# Varying an antibody against an archaeal CoA-binding domain

The antibody Fv studied here covers a patch of helices, loops and short strands on an archaeal CoA-binding domain-containing protein. The patch mixes charged side chains, exposed backbone and nonpolar surface. All structures and binding outcomes below are computer predictions, not measurements.

Target: MSPREILKKYDVIAFVGASKSPEKEAYTVPAYMKEHGYTIIPVNPTADQILGEKAYKSLTDLPPELAKKVDIVDVFRPSEELPQVAGQVIEMRKKYGRPYAFWAQLGLENEEAKRMLSENKIPYVMNACLRVVHKLL

Starting antibody: VH: EVQLVQSGAEVKKPGSSVKVSCKASGGSFSLDAISWVRQAPGQGLEWMGGIALVFRTANYAQKFQGRVTITADESTSTAYMELSSLRSEDTAVYYCARQLPGETRDIIWGQGTLVTVSS VL: NFMLTQPHSVSESPGKTVTISCTRSSGNIEESAFYWYQQRPGSAPTTVIYRNSFRASGVPDRFSGSIDSSSNSASLTISGLKTEDEADYYCQSFDASLNIVVFGGGTKLTVL

The predicted pose of the binder on its target:
């Protein structure tokens, strides 16, 4: 499934590493997606609220009723942390049958995470901006 | 086909409350975003609040904070808007609108519910 | 938060083209998507344009939407005007920082 097909088909995005600082892409990209009809779930260990939405400390802290609705996990975390996030996504997939896709933002890529996701048949996009891909729809 | 059907017109006295329902058919309810918008006679559209059903948490326009409650029942695919402490200026047609999931993210409107507040 | 300003009314003859503007008062218009609604008297609004430029199902291709960053405005353009196009038109956008929906004041289109 291409990056464009993922964004056309799916609606609910958990943003790992979302920021409450309006000048950062980890804020402005989630804001853009929300303003274009996507449901956003901020994940940030220190914020209570981002973009008017409750923020969760980690993917594993999502309540089951919310976790089972996540379509895409989008990551604004350093490349060396991608395997840990991929591991959490794999465990969510086993438990809830979701998410359907893993997405790492522009400049973020990790070969171990790619292998983990491929072995578990989870589609992924890396080194791409959600907003840029969405603007090309 | 995707549709929204609202409850019937109501006549209310000042100081009372009204609860308007908005039943969704077709498509998937659990991924919808539901907004409530009102229109006073001869005036424009005014957003009151909405709910993203994924969260079941409502958000309200500042003007209505404290008087409006927006809820949803997934088992019946129905959203509700309750407005309390009614006054004559609350006389309006109340609309629900749903943002459809998927690639279009189009918005479908209910037929409207006239609420008349008179003494 | 920002406001959306529309002309109060516009008029044009059948067969001609009209453009209805929607100007965002502050911030960058490219930050959010714009929606356009048509409302005939006594009827619920219906969606004409979603996400700046996409036509809703059943909307003729003589309706088009666009964004102009230099004027910080969105536009609804209706070509080949018909008498059935006579209606009120509302633009709408979203302010994610305040988690609110913003409507323009509406434009009455008269087809003379």
């Amino acid at each position: 499934m291409s990056p464009r097909e993922i964004l056309k088909k799916y609606d609910v995005i958990a943003f790992v590493g979302a920021s409450k600082s309006p000048e950062k892409e980890a804020y402005t990209v989630p804001a853009y997606m929300k303003e274009h009809g996507y449901t956003i779930i901020p994940v940030n260990p220190t914020a209570d609220q981002i973009l008017g939405e409750k923020a969760y400390k980690s993917l594993t802290d999502l309540p089951p009723e919310l976790a089972k609705k996540v379509d895409i996990v989008d990551v604004f975390r350093p490349s060396e942390e991608l395997p840990q996030v991929a591991g959490q996504v794999i465990e969510m997939r086993k438990k809830y049958g979701r998410p359907y896709a893993f997405w790492a933002q522009l400049g973020l890529e990790n070969e171990e995470a790619k292998r983990m996701l491929s072995e578990n048949k989870i589609p992924y996009v890396m080194n791409a901006c959600l907003r840029v891909v969405h603007k090309l729809l | 086909e995707v549709q929204l059907v609202q409850s019937g017109a109501e006549v209310k006295k000042p100081g009372s409350s009204v609860k308007v329902s908005c039943k969704a058919s077709g498509g998937s309810f659990s991924l919808d975003a539901i907004s409530w918008v009102r229109q006073a006679p001869g005036q424009g559209l005014e957003w009151m609040g909405g709910i993203a059903l994924v969260f079941r948490t409502a958000n309200y326009a500042q003007k209505f904070q404290g008087r409006v409650t927006i809820t949803a029942d997934e088992s019946t695919s129905t959203a509700y808007m309750e407005l309390s402490s009614l006054r004559s200026e609350d006389t309006a047609v109340y609309y629900c609108a749903r943002q459809l999931p998927g690639e279009t993210r189009d918005i479908i409107w209910g037929q409207g519910t006239l609420v008349t507040v008179s003494s | 938060n920002f406001m959306l300003t529309q002309p109060h009314s516009v008029s044009e003859s059948p067969g001609k083209t009209v453009t209805i503007s929607c100007t965002r008062s502050s911030g960058n218009i490219e930050e959010s998507a714009f929606y356009w609604y048509q409302q005939r008297p006594g009827s619920a609004p219906t969606t004409v344009i979603y996400r700046n430029s996409f036509r809703a199902s059943g909307v003729p291709d003589r309706f088009s939407g666009s964004i102009d960053s230099s004027s910080n405005s969105a536009s609804l353009t209706i070509s080949g005007l018909k008498t059935e196009d006579e209606a009120d038109y509302y633009c709408q956008s979203f302010d994610a920082s305040l988690n609110i929906v913003v409507f323009g004041g509406g434009t009455k289109l008269t087809v003379l």

Numbering runs sequentially along each chain. At the start, heavy V54 and F55 in CDR-H2 rest on the strand bearing target T39, CDR-H3 meets the loop around target D11, and the light chain covers target K34 to H36. Each design is built on the best so far, the incumbent, and compared with it.

## Design 1

Applied to the incumbent, heavy Q99S, heavy R105H and light A33Q are predicted to strongly disfavor binding. Heavy R105 in CDR-H3 originally forms a salt bridge with target D11 and hydrogen bonds to the backbone of target L7 and Y10. Heavy Q99 grazes target G37, and light A33 rests on target H36.

The variant cannot be placed reliably, so its contacts are unknown. A shorter, mostly neutral histidine probably cannot replace the arginine, although any of the three mutations may contribute. None is kept.

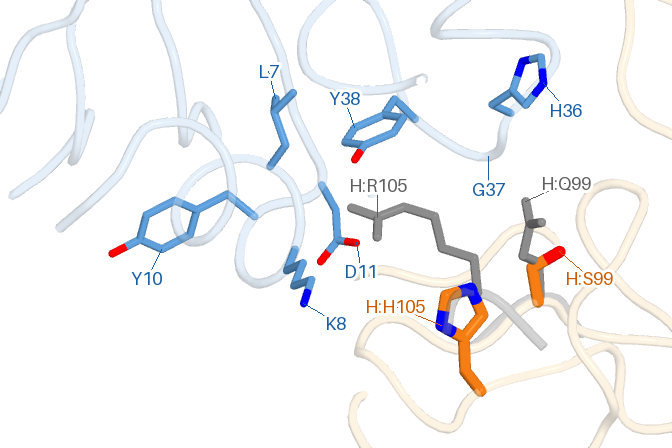
Heavy R105H and Q99S, overlaid on the earlier pose near target L7, Y10, D11 and G37, with old side chains gray, new ones orange and target residues blue. These views use one predicted model apiece and draw its polar contacts as dashes; some don't hold up in repeat predictions, and the text doesn't count them.

## Design 2

Heavy P101R is predicted to be highly favorable for binding. The CDR-H3 proline only brushes target D11. Arginine lies against that residue and hydrogen-bonds to target T39 and the backbone of target G37, while light N99 gains a bond to the backbone of target G52. Arginine's reach and multiple hydrogen-bond donors probably suit this oxygen-rich site. This design becomes the incumbent.

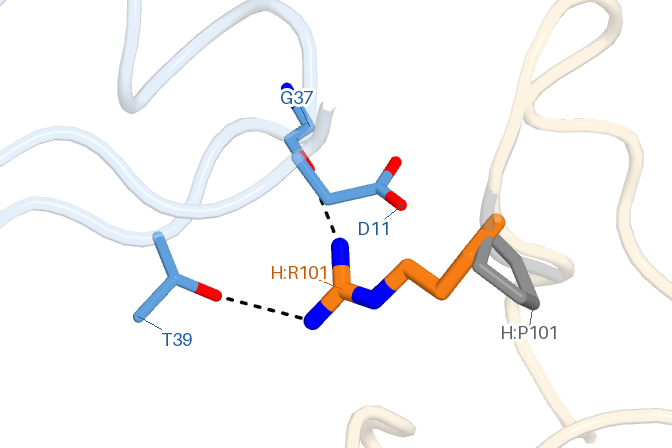
Heavy P101R with target D11, G37 and T39.

## Design 3

Heavy L31R, F55L and Q99S are predicted to make the antibody a more potent binder than the incumbent. In CDR-H1, heavy L31 leans on target K69, whereas arginine bonds to that residue's backbone and forms a salt bridge with target D71, despite the nearby positive charge of target R98. Heavy L55 retains the phenylalanine's packing with target T39 and I41 but gives up target E53 and L66. Heavy S99 makes no lasting contact.

Elsewhere, heavy V54 gains packing with target V12 and K69, and heavy R101 loses its bond to target T39. The salt bridge may help, but its effect is not isolated. All three mutations carry forward.

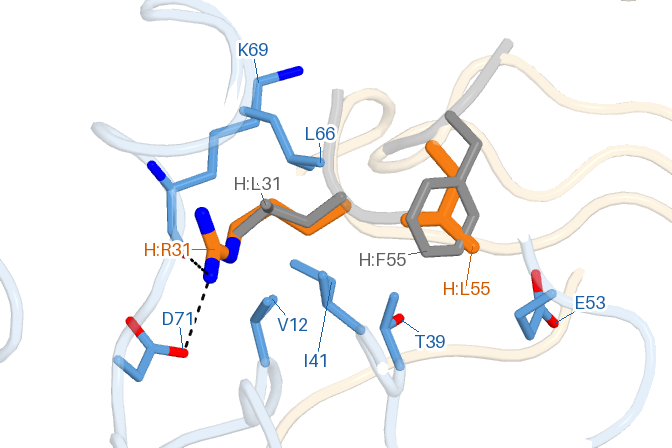
Heavy F55L and L31R with target T39, I41, K69 and D71.

## Design 4

With heavy S99Q, the modelled interface is likely on a par with the incumbent's. The restored glutamine skims target G37, and heavy R101 regains its bond to target T39, without net benefit. This suggests that the previous gain comes from the other two mutations, singly or together. Serine stays.

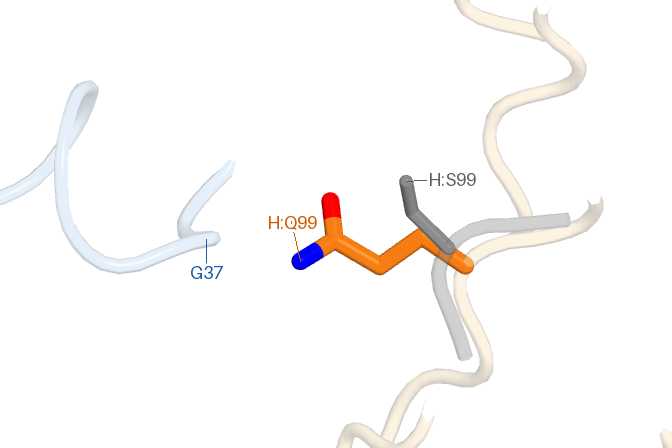
Heavy S99Q beside target G37.

## Design 5

Applied to the incumbent, heavy R105D is expected to strongly disfavor binding. Arginine pairs with target D11, bonds to the backbone of target L7 and Y10, and engages target Y38. Aspartate holds none of these contacts, and heavy R101 and G102 lose their bonds to target G37 and D11, respectively. A short, negative side chain cannot donate those hydrogen bonds and probably repels target D11. Arginine is retained.

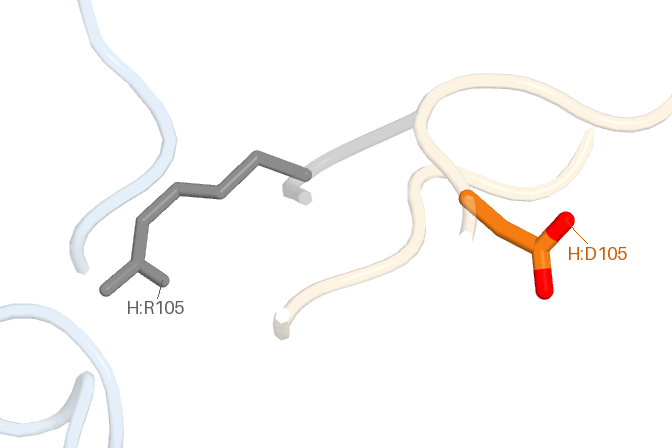
Heavy R105D, with the old binder overlaid on the new pose.

## Design 6

Heavy L53R, heavy R56K and light S32R are together computed to be unfavorable for binding. Both new heavy side chains only graze target K69. Light R32 turns a faint contact with target E35 into a salt bridge, but heavy R105 loses its own bridge to target D11. That trade may explain the decline, and it shows why a new contact must be weighed against the whole interface. The incumbent stands.

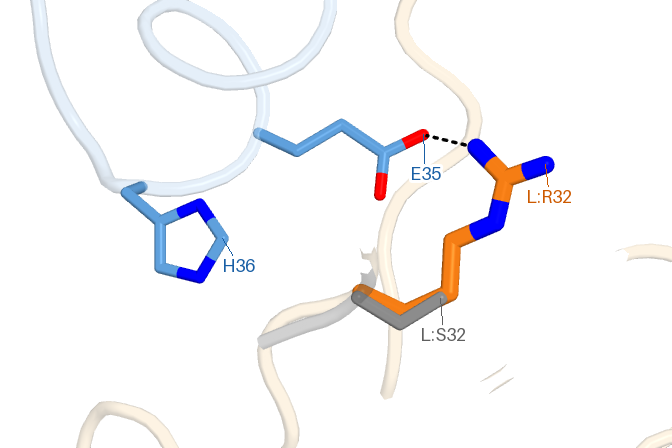
Light S32R with target E35 and H36.

## Design 7

Heavy A52N is predicted to render the antibody more potent at binding the target. The CDR-H2 alanine has no stable partner, while asparagine hydrogen-bonds to target T39. Heavy R101 also recovers its bond to that threonine, and the backbone of heavy L53 gains one to target K69. A small amide seems long enough to reach the threonine without crowding its neighbors. This design becomes the incumbent.

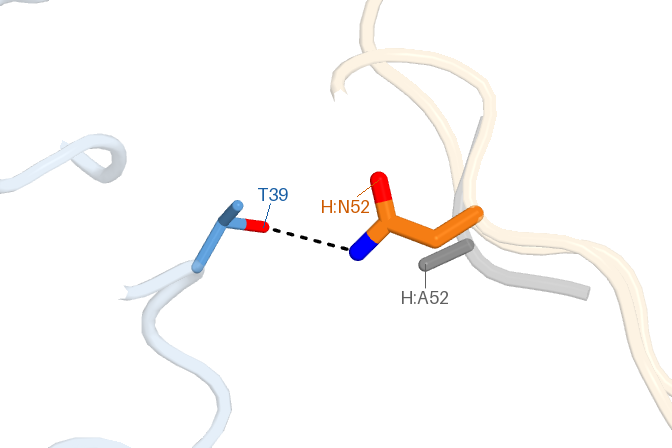
Heavy A52N beside target T39.

## Design 8

With light N52D, F54Q and D95N, the computed interface is likely about equal to the incumbent's. Light positions 52 and 95 remain in marginal contact with target H36 and E35, respectively, and light 54 loses a faint touch on target L137. These side chains appear too peripheral to matter much, and the mutations are dropped.

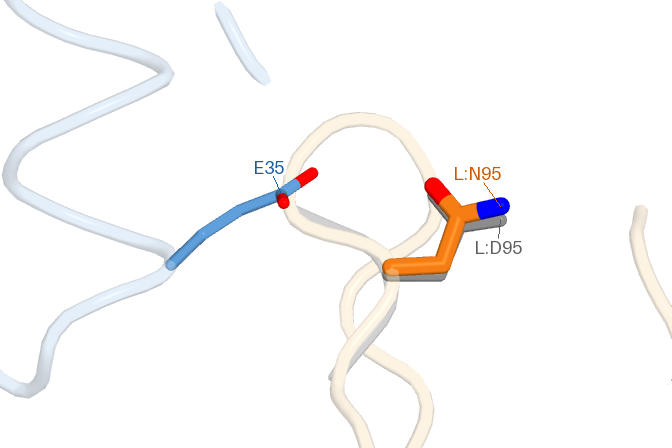
Light D95N beside target E35.

## Design 9

Introduced together, heavy V54W, heavy R101K and light A96W are predicted to sharply disfavor binding. In the incumbent, heavy V54 fits against target V12, T39 and K69, heavy R101 bonds to target G37 and T39, and light A96 sits against target K34 and E35.

No trustworthy bound structure emerges for the variant. The tryptophans may be too bulky, and lysine cannot reproduce arginine's spread of hydrogen bonds, but these effects cannot be separated. None is adopted.

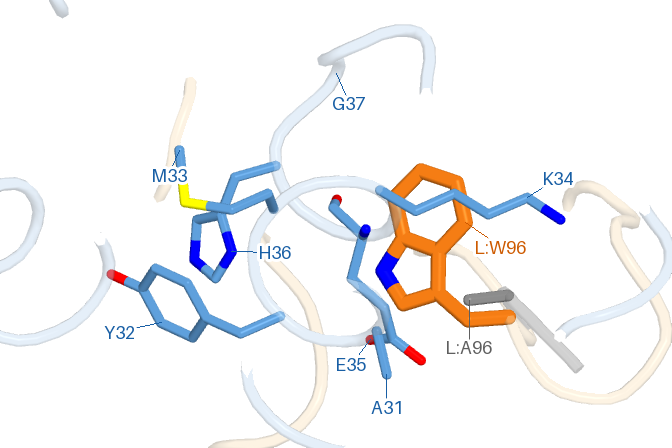
Light A96W, overlaid on the earlier pose near target A31, K34 and E35.

## Design 10

Heavy L53D, heavy E103D and light A33N are predicted to be very unfavorable for binding. Light N33 replaces packing on target H36 with hydrogen bonds to target E35 and H36. However, heavy position 53 loses its backbone bond to target K69, and heavy 103 drifts from target K8 and K9 toward target H134. Heavy R101 also loses its hold on target D11, G37 and T39, which plausibly outweighs the new bonds. The incumbent stays.

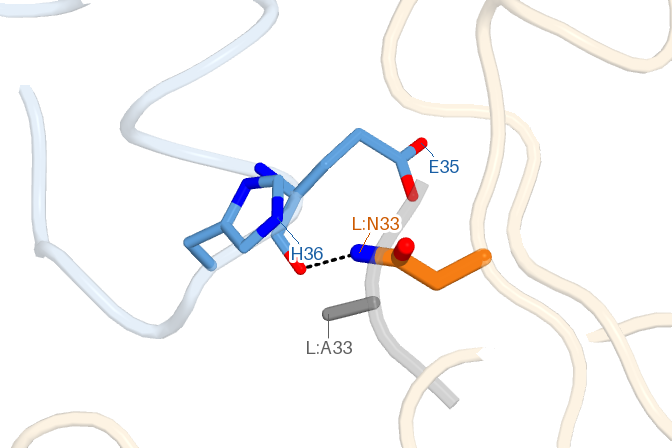
Light A33N with target E35 and H36.

## Design 11

Heavy S30D is expected to leave the antibody about as potent a binder as the incumbent. Both residues bond to target K69 through their own backbone, which may be why the swap matters little. The added negative charge forms no salt bridge with that lysine, and serine is kept.

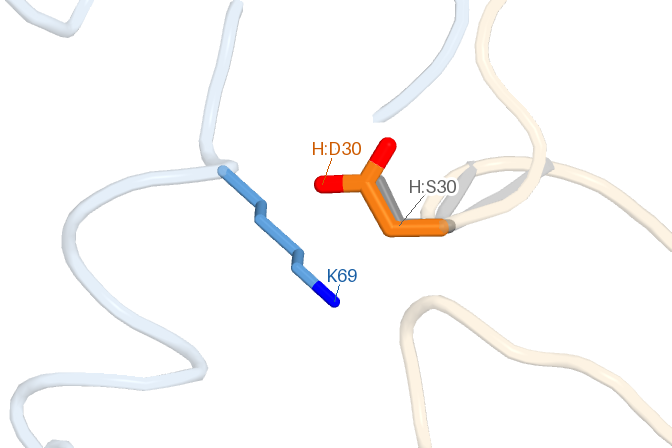
Heavy S30D beside target K69.

## Design 12

With heavy S30T, the modelled interface likely matches the incumbent's. The backbone bond to target K69 fades to a slight touch, and light R51 no longer rests on target H36. Neither contact appears decisive. Serine again stays.

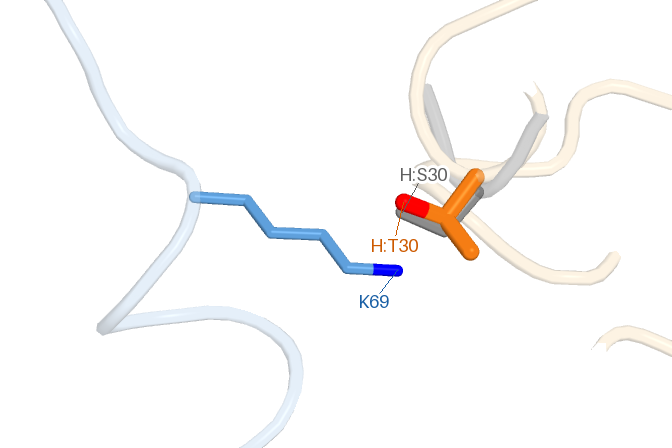
Heavy S30T beside target K69.

## Design 13

Applied to the incumbent, heavy L55D is computed to strongly disfavor binding. Leucine lies against target T39, whereas aspartate loses that packing and brings a negative charge close to target E53. Repulsion and the loss of nonpolar contact probably both contribute. Leucine is retained.

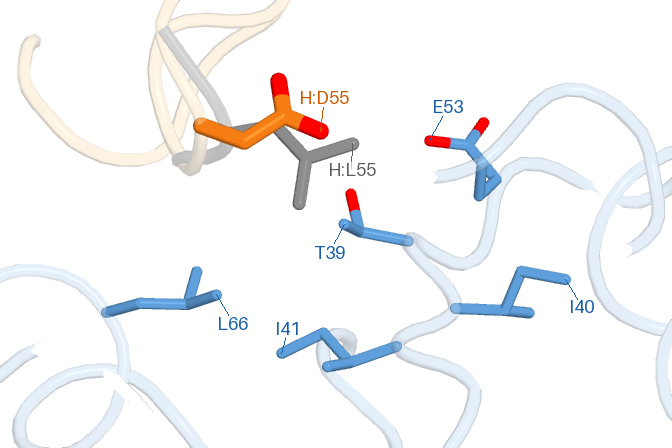
Heavy L55D with target T39, I41, E53 and L66.

## Design 14

Light S97F is predicted to be neutral for binding. The CDR-L3 serine skirts target Y27, L51 and G52, and phenylalanine merely brushes target Y27. The ring apparently finds no surface to settle on, and the mutation is set aside.

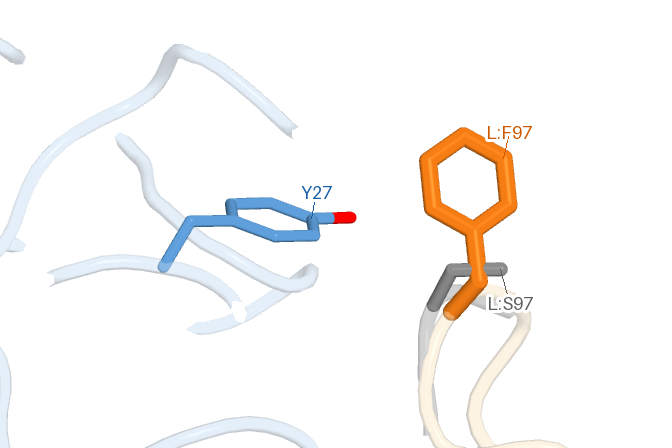
Light S97F beside target Y27.

## Design 15

Heavy E103Q leaves predicted binding potency about unchanged. Glutamate and glutamine both make only glancing contact with target K8 and K9. With no salt bridge to lose, removing the charge seems to cost little. Glutamate stays.

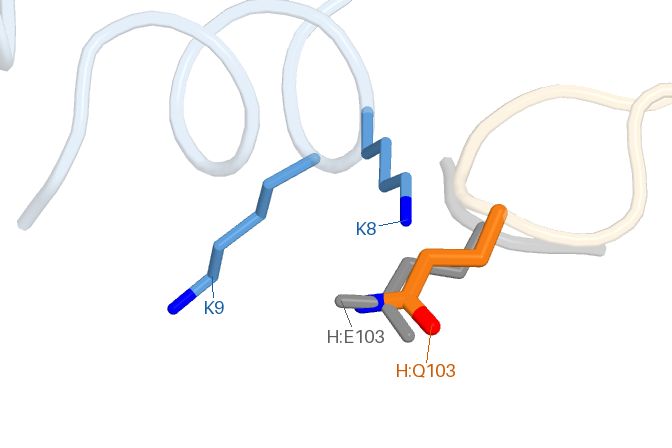
Heavy E103Q with target K8 and K9.

## Design 16

With heavy L55V, light F54Y and light A96W, the modelled interface is likely worse than the incumbent's. The shorter heavy V55 loses firm packing on target T39. Light W96 still lies against target K34 and E35 but lacks the alanine's backbone bond to the lysine, and light position 54 stays marginal to target L137. Either lost contact could explain the decline. None of the mutations carries forward.

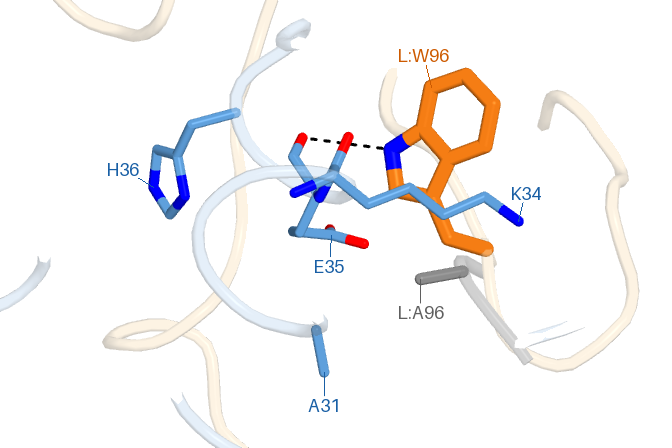
Light A96W with target A31, K34, E35 and H36.

## Design 17

Applied to the incumbent, light S97T is predicted to be binding-neutral. Like serine, threonine only skims target Y27, L51 and G52, consistent with a tolerant position at the rim. The incumbent is unchanged.

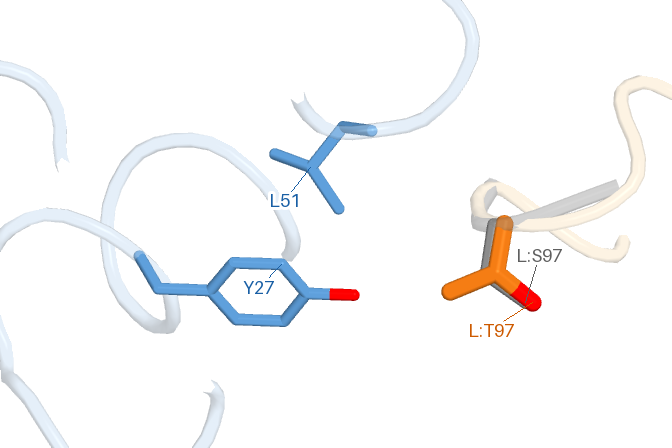
Light S97T with target Y27 and L51.

## What the predictions favor

The best overall is design 7, predicted to bind far better than the start. It carries heavy L31R, A52N, F55L, Q99S and P101R, with the light chain unchanged.

Final antibody: VH: EVQLVQSGAEVKKPGSSVKVSCKASGGSFSRDAISWVRQAPGQGLEWMGGINLVLRTANYAQKFQGRVTITADESTSTAYMELSSLRSEDTAVYYCARSLRGETRDIIWGQGTLVTVSS VL: NFMLTQPHSVSESPGKTVTISCTRSSGNIEESAFYWYQQRPGSAPTTVIYRNSFRASGVPDRFSGSIDSSSNSASLTISGLKTEDEADYYCQSFDASLNIVVFGGGTKLTVL

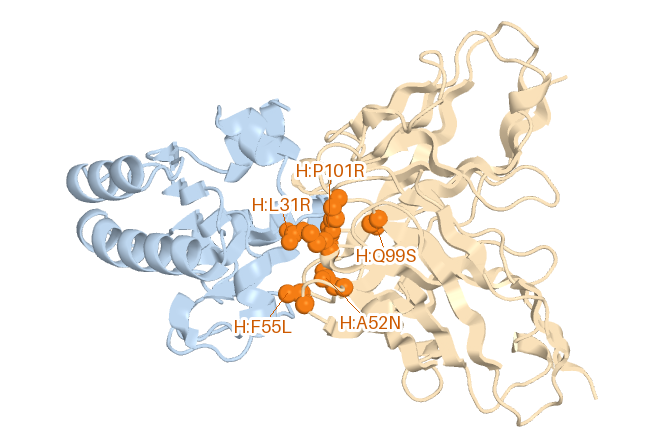
The final complex, with the target pale blue, the antibody pale orange and side chains that differ from the start as orange spheres.

The predictions favor long, positive hydrogen-bond donors around target D11 and the nearby backbone, supplied by arginines at heavy 101 and 105. Around target T39, they favor a small amide at heavy 52 and nonpolar packing from heavy L55, accompanied by heavy V54. Heavy R31 complements target D71, although its benefit is seen only alongside other mutations. In the light chain, A33, F94 and A96 cover target K34 to H36, and light E31 pairs with target R131 and K135.

The clearest things to avoid are aspartates at heavy 55 and 105. Combined mutations also suggest caution with tryptophan at heavy 54 or light 96, and with new light-chain contacts that come at the expense of the CDR-H3 arginines. Heavy 30, 99 and 103 and light 97 tolerate the single mutations tried but offer no predicted gain.